Designing a minibinder for an HTH marR-type domain-containing protein

The starting design is a 63-residue minibinder that lays two helices against its target, an HTH marR-type domain-containing protein.

Target sequence: MRIPKSLDDNLIFQLGAIARKVHQHVENVFRKENLDLTPEQFSLLTILWYNEGISIKELADRSQRDKTTISRVVNNMIKRDLIRRLDNMDDKRAKRIFLTDHGRNLQDQLVMLSGEIYVQALGNLSDEELDRTLEVLQKIENNLSDNSES

Starting design: MISFREFAEELFEQAVKQAKERAEESGGSEEALLKLIAAALALIGFALAYLVDWDEEERRRRR

In silico complex, binder last:
Amino acid sequence: MRIPKSLDDNLIFQLGAIARKVHQHVENVFRKENLDLTPEQFSLLTILWYNEGISIKELADRSQRDKTTISRVVNNMIKRDLIRRLDNMDDKRAKRIFLTDHGRNLQDQLVMLSGEIYVQALGNLSDEELDRTLEVLQKIENNLSDNSES
Amino acid sequence: MISFREFAEELFEQAVKQAKERAEESGGSEEALLKLIAAALALIGFALAYLVDWDEEERRRRR
């Protein structure tokens, strides 16, 4: 096993630094495009684009967040006309969450911007470079995982 | 209750399916289809990365 000789040679440091740079870049691109979305709102909106009509309980369960936190974020998204809440005729407590036209219309823009960021960050990498990088990252993840789950 | 990994895999599958449908509706080429799939998967990747960060902040606040 090689001992790192500098920060540039320290893979653990580099993984963290790159992740922070990617997140900051995404936020900057969204701000430039006047998409004033909090990270929580972006994450929940993305889930809802592919899982429209789920309840707050389901949304909390799938995001592994408590219902109070999810309800607060959902209420703020309703105030911004991103989503709307409809009553479940069979269970009033299981209100279902749907996109508004505004929330739905943001999907195409955010998908486009995400694709542009992806190409900017990774577009000049060869398939071999990507495959080897993903293999190394998966190996590191496996080294840190509880083997009883696999 | 499904795990976060299972949820993430379902989300990626749904995003790929939707991207394929959109590319077919537009009459797109194979290149356009691949670009749309890549963009949708990038969106999901960025969104899931925020969930990981959000979870870390939530744990700090609970302490």
């Amino acid at each position: 096993m090689r001992i790192p000789k500098s920060l540039d040679d320290n893979l653990i440091f580099q993984l963290g630094a790159i992740a922070r740079k990617v997140h900051q870049h995404v936020e900057n691109v969204f701000r430039k495009e006047n998409l004033d979305l909090t990270p929580e709102q972006f994450s929940l909106l993305t889930i809802l684009w592919y899982n429209e009509g789920i309840s707050i309980k389901e949304l909390a369960d799938r995001s592994q967040r408590d219902k109070t936190t999810i309800s607060r974020v959902v209420n703020n998204m309703i105030k911004r006309d991103l989503i709307r809440r409809l009553d479940n005729m069979d269970d009033k407590r299981a209100k279902r969450i749907f996109l508004t036209d505004h929330g739905r219309n943001l999907q195409d823009q955010l998908v486009m911007l995400s694709g542009e960021i992806y190409v900017q960050a990774l577009g000049n990498l060869s398939d071999e470079e990507l495959d080897r990088t993903l293999e190394v990252l998966q190996k590191i993840e496996n080294n840190l995982s509880d083997n009883s789950e696999s | 209750m499904i795990s976060f990994r299972e949820f993430a895999e379902e989300l990626f599958e749904q995003a790929v399916k939707q991207a394929k449908e959109r590319a077919e509706e537009s009459g797109g080429s194979e290149e356009a289809l691949l670009k749309l799939i890549a963009a949708a998967l990038a969106l999901i990747g960025f969104a899931l990365a925020y969930l990981v960060d959000w979870d870390e902040e939530e744990r700090r606040r609970r302490r």

All structures and changes in binding here come from computation, not measurement.

On the binder's first helix, L11, Q14, A15 and Q18 gather around target Y50, while E10 and R22 form salt bridges with target R62 and D108. On the second, L43 and F46 rest on a largely nonpolar surface around target F42, and L51, W54 and D55 meet target R65. Each round alters the best design so far, called the parent sequence.

1. What do A39Y, Y50F and E57R do together? They are predicted to boost binding, and all are carried forward. On the second helix, Y39 extends alanine's contact with target V111 to M112 and G115. F50 keeps target P39 and adds H23, V26, E27 and F42, while R57 only grazes the target. Broader packing plausibly helps, though no substitution is tested alone.

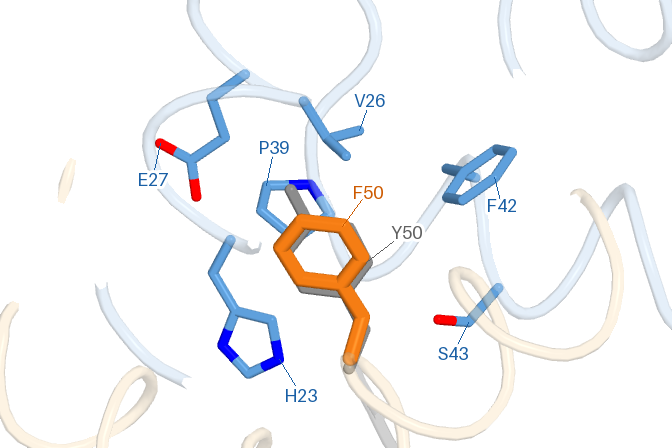
Y50F near target H23, V26, P39 and F42, with the old side chain gray, the new one orange and target residues blue. The close-ups each come from a single predicted structure, whose polar contacts are dashed; the text follows the consensus of the predictions, so the two can differ.

2. How do A47Y, R62K and R63Q fare? The set is predicted to be deleterious. In the parent sequence, A47 sits against target F42 and T46, whereas binder R62 and R63 make no steady contact. The variant cannot be placed reliably, but tyrosine may be too large for alanine's spot.

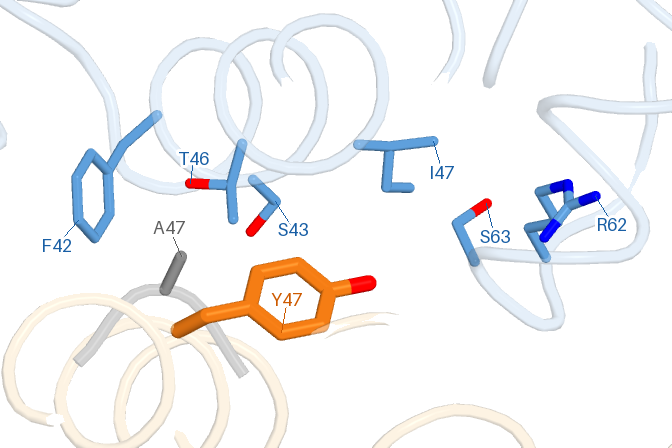
A47Y beside target F42, S43 and T46.

3. What follows from F7D and F50N? Predicted binding diminishes sharply, and no dependable pose emerges. Binder F7 ordinarily lies against target I47 and R62, and F50 covers the patch around target V26 and F42. Small polar side chains probably forfeit nonpolar packing on both helices.

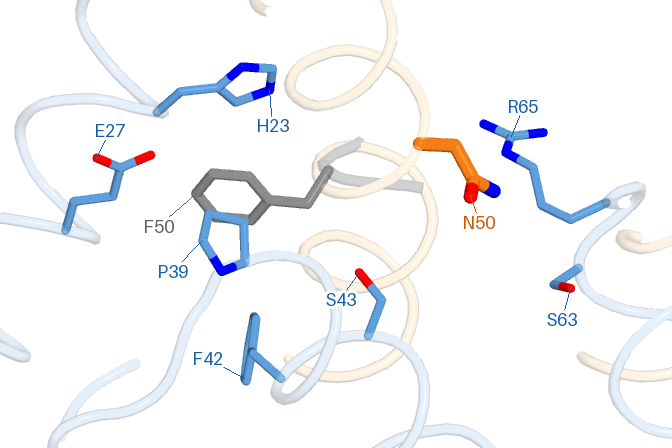
F50N overlaid on the parent's pose, near target H23, P39 and F42.

4. Do D55I and E58D change anything? The pair is predicted to be neutral, so the parent sequence stays. Late in the second helix, position 55 gives up its salt bridge to target R65, while position 58 switches its bridge from target R72 to R65. That exchange may compensate, although binder L51 also loses a backbone hydrogen bond to target R65.

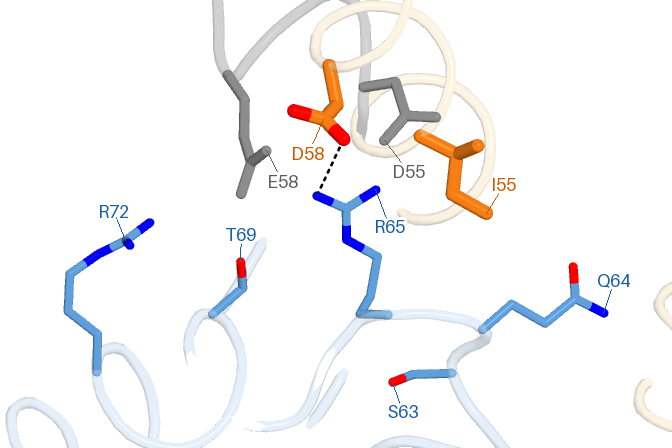
D55I and E58D near target Q64, R65 and R72.

5. What about F46G with R63F? These are predicted to be strongly deleterious. Binder F46 normally touches target V22, V26, F42, S114 and I117, while the terminal R63 has no steady partner. The new pose is uncertain, but glycine removes a well-packed side chain and may loosen the helix.

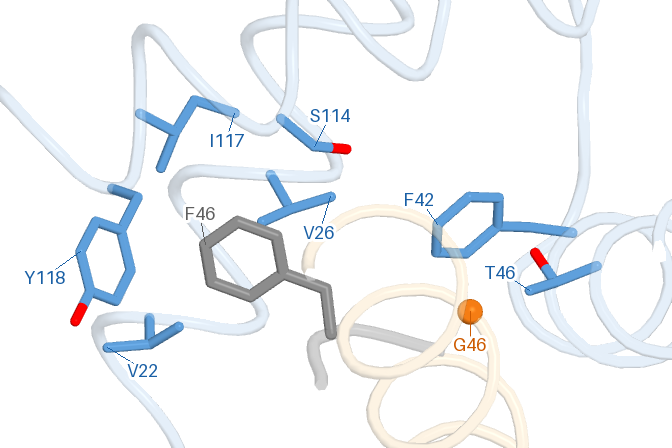
F46G overlaid on the parent's pose, among target V22, V26, F42 and I117.

6. Where do F7S, Y39P and F50L lead? They are predicted to diminish binding, with no trustworthy placement. Three aromatic rings go, whose target partners include I47, V111 and F42, respectively. Reduced packing could be responsible, as could proline disturbing the second helix.

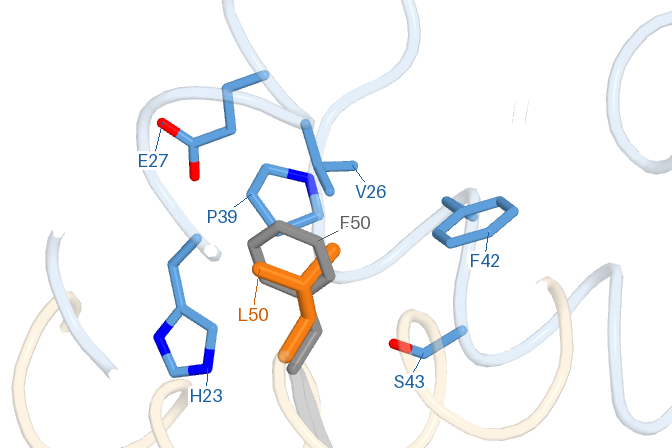
F50L facing target H23, V26, P39 and F42.

7. How does the design take S3T, Q14H and A15Q? Binding is predicted to diminish greatly. Binder S3, in the opening loop, merely brushes target Q64, but Q14 and A15 both lean on target Y50. A larger residue at 15 might crowd that ring, though the variant's contacts are unresolved.

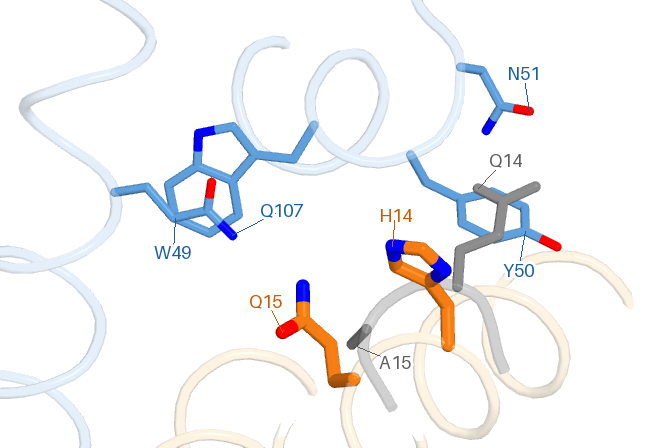
Q14H and A15Q around target W49, Y50 and N51.

8. What is the effect of A42G, L43A and L51Y? The combination is predicted to be deleterious. In the parent sequence, A42 meets target S114 and Y118, L43 nestles among target F42, W49 and L110, and L51 meets target S43 and S63. Trimming the first two may hollow out the interface, but no reliable pose shows this.

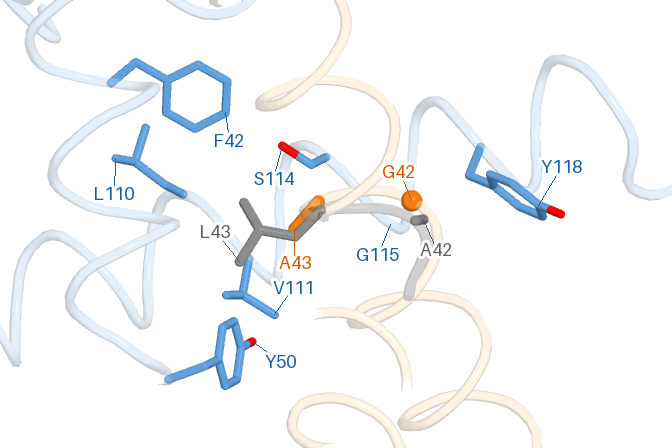
L43A and A42G near target F42, L110, S114 and Y118.

9. And A40S, F46Y and L51V? They are predicted to diminish binding and leave the pose in doubt. Binder A40 hardly reaches the target. Tyrosine may bring an unwelcome hydroxyl to F46's site near target V22 and I117, and valine may fall short of L51's contacts with target S43 and S63.

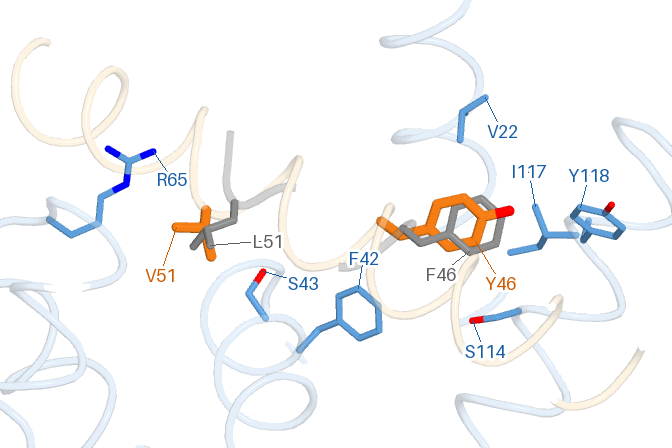
F46Y and L51V with target V22, F42, S43 and I117.

10. What comes of R22N, L43I and E58Y? The predicted effect is deleterious. The substitutions remove the charges that pair binder R22 with target D108 and binder E58 with target R72, and reshape the side chain against target W49 and L110. Without a settled pose, any of these could be the cause.

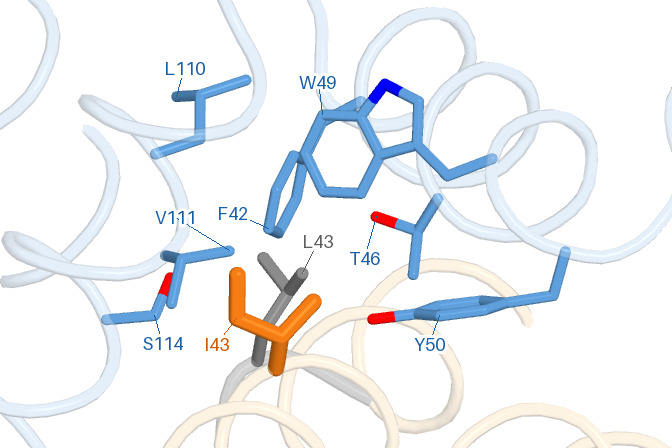
L43I among target F42, T46, W49 and L110.

11. How do F7L and D55I compare with the parent sequence? They are predicted to be strongly beneficial, and both are kept. L7 retains phenylalanine's partners, target I47 and R62. I55 trades a salt bridge for packing against target R65, which binder E58 now also rests on. D55I appeared in the neutral pair of round 4, hinting that L7 or the retained E58 matters, but the contacts do not explain so large a gain.

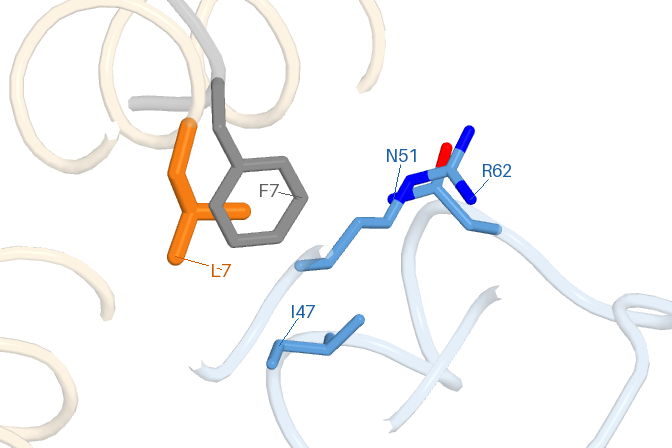
F7L beside target I47, N51 and R62.

12. What happens with S3R, L43V and L51N? Modelled binding diminishes steeply, and the binder's placement is unclear. Binder S3 is peripheral, so the second helix seems the likelier cause. Valine shortens position 43's reach toward target W49 and L110, and asparagine puts a polar group where L51 lies against target S43 and S63.

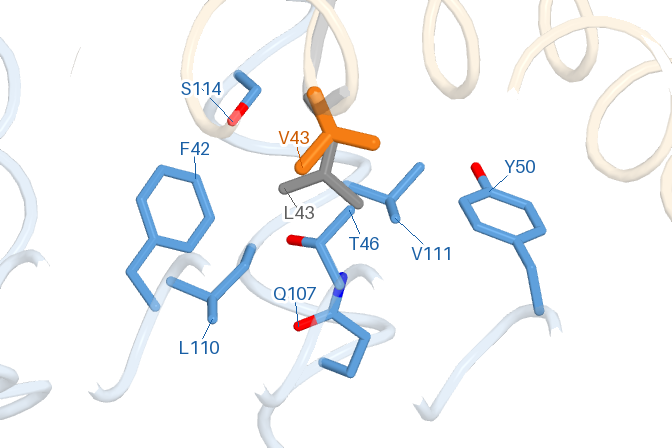
L43V near target F42, L110, V111 and S114.

13. Do S29T, Y39M and F46L make a difference? They are predicted to be deleterious. Loop position 29 still lacks a steady contact, and M39 keeps tyrosine's partners, target V111, M112 and G115. L46 holds most of phenylalanine's contacts but loses target V22, so leaving that nonpolar residue uncovered may be part of the cost.

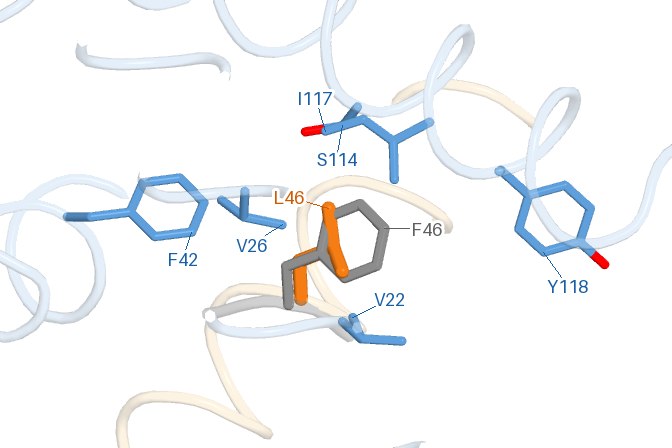
F46L facing target V22, V26, F42 and I117.

14. What do A42V and L51Y bring? The pair is predicted to diminish binding severely. V42 still touches target S114 and Y118, and Y51 keeps target S43 and S63 while adding a hydrogen bond to the latter's backbone. These contacts do not account for the loss, though extra bulk may strain the fit.

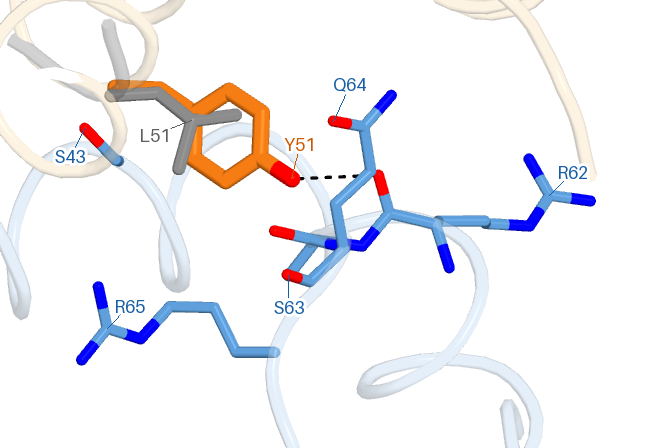
L51Y beside target S43, S63 and R65.

15. How do E10L, Q14H and D53E turn out? A strongly deleterious effect is predicted, with no credible pose. Leucine cannot keep E10's salt bridge to target R62, and the other substitutions alter side chains resting on target Y50 and H23. Q14H also featured in round 7's large loss, but is never tested alone.

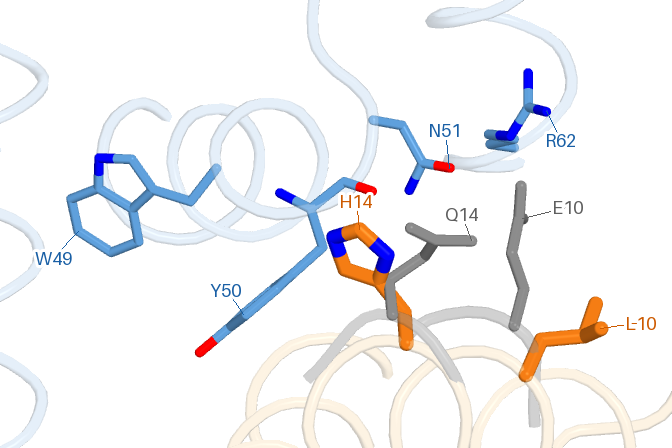
Q14H and E10L overlaid on the parent's pose, near target Y50, N51 and R62.

16. What if L11W, R22N and W54K are combined? Binding is expected to diminish markedly. In the parent sequence, L11 touches target Y50, R22 pairs with target D108, and W54 spans target E40, L44, R65, T69, I70 and V73. The variant's arrangement is uncertain, but lysine seems unlikely to replace tryptophan's broad surface.

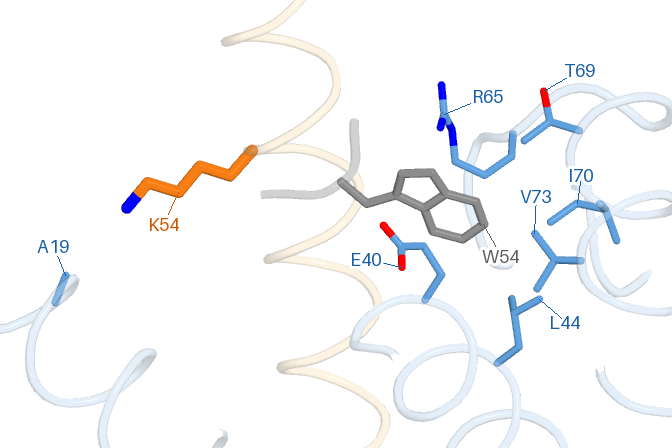
W54K overlaid on the parent's pose, among target L44, R65, I70 and V73.

17. What results from F46L, A49F and D53E? They are predicted to be beneficial and enter the parent sequence. L46 lets go of target V22 and I117, but F49, replacing an alanine that scarcely reached the target, covers target A19, V22 and H23. E53 adds a hydrogen bond to target H23. Covering target V22 from a neighboring turn may explain why F46L is tolerated here, after its set lost ground in round 13.

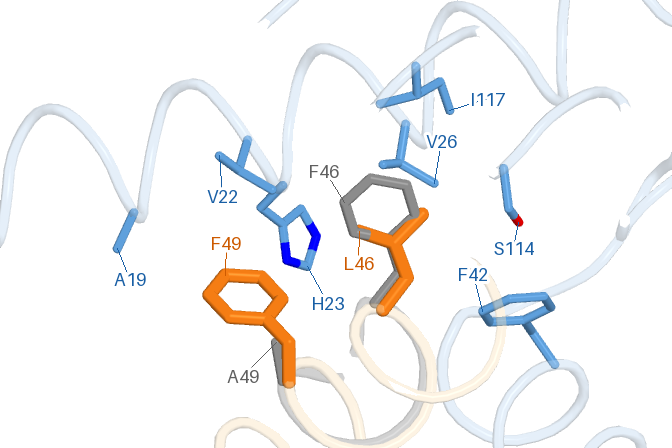
F46L and A49F against target A19, V22, H23 and V26.

18. How does the design respond to L7F, Y39M and I44V? The set is predicted to diminish binding and is not kept. F7 has the same partners as L7, but M39 loses target M112, and V44 only skims target Y50, where isoleucine packed. Binder I2 also loses a backbone hydrogen bond to target Q64, so several small losses may add up.

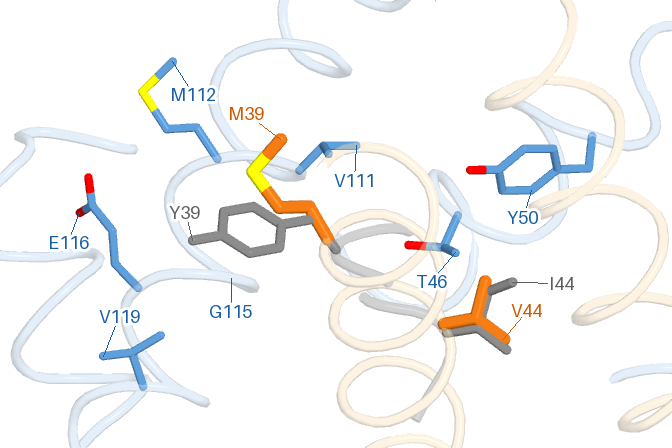
Y39M and I44V near target Y50, V111 and M112.

The best design comes from round 17 and is predicted to bind far better than the start. It carries F7L, A39Y, F46L, A49F, Y50F, D53E, D55I and E57R.

Final design: MISFRELAEELFEQAVKQAKERAEESGGSEEALLKLIAYALALIGLALFFLVEWIERERRRRR

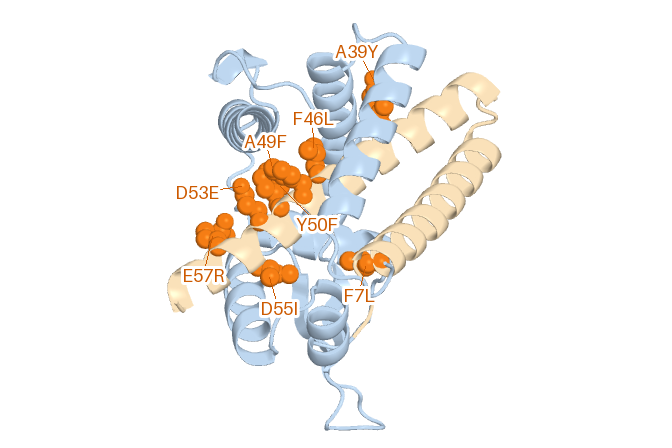
The whole final complex, with the target pale blue, the binder pale orange and side chains that differ from the start as orange spheres.

What does this target want from a binder? The predictions favor broad nonpolar coverage from the second helix: Y39 over target V111 and M112, leucines at 43 and 46 around target F42, phenylalanines at 49 and 50 around target H23, and W54 against target L44 and I70. They also favor leucine at binder positions 7 and 51, isoleucine at 55, and an undisturbed cluster of L11, Q14, A15, Q18 and I44 around target Y50. At the edges, the favored design pairs binder E10, R22, R57, E58 and R62 with target R62, D108, E40, R65 and D66, respectively, and binder E53 hydrogen-bonds to target H23.

The predictions disfavor enlarging the binder's alanines at 15, 42 and 47, shortening L43, placing small polar residues at 7, 50 or 51, using tyrosine at 51, and putting glycine or proline in the second helix. Because the substitutions come in groups, each preference is an inference from combinations.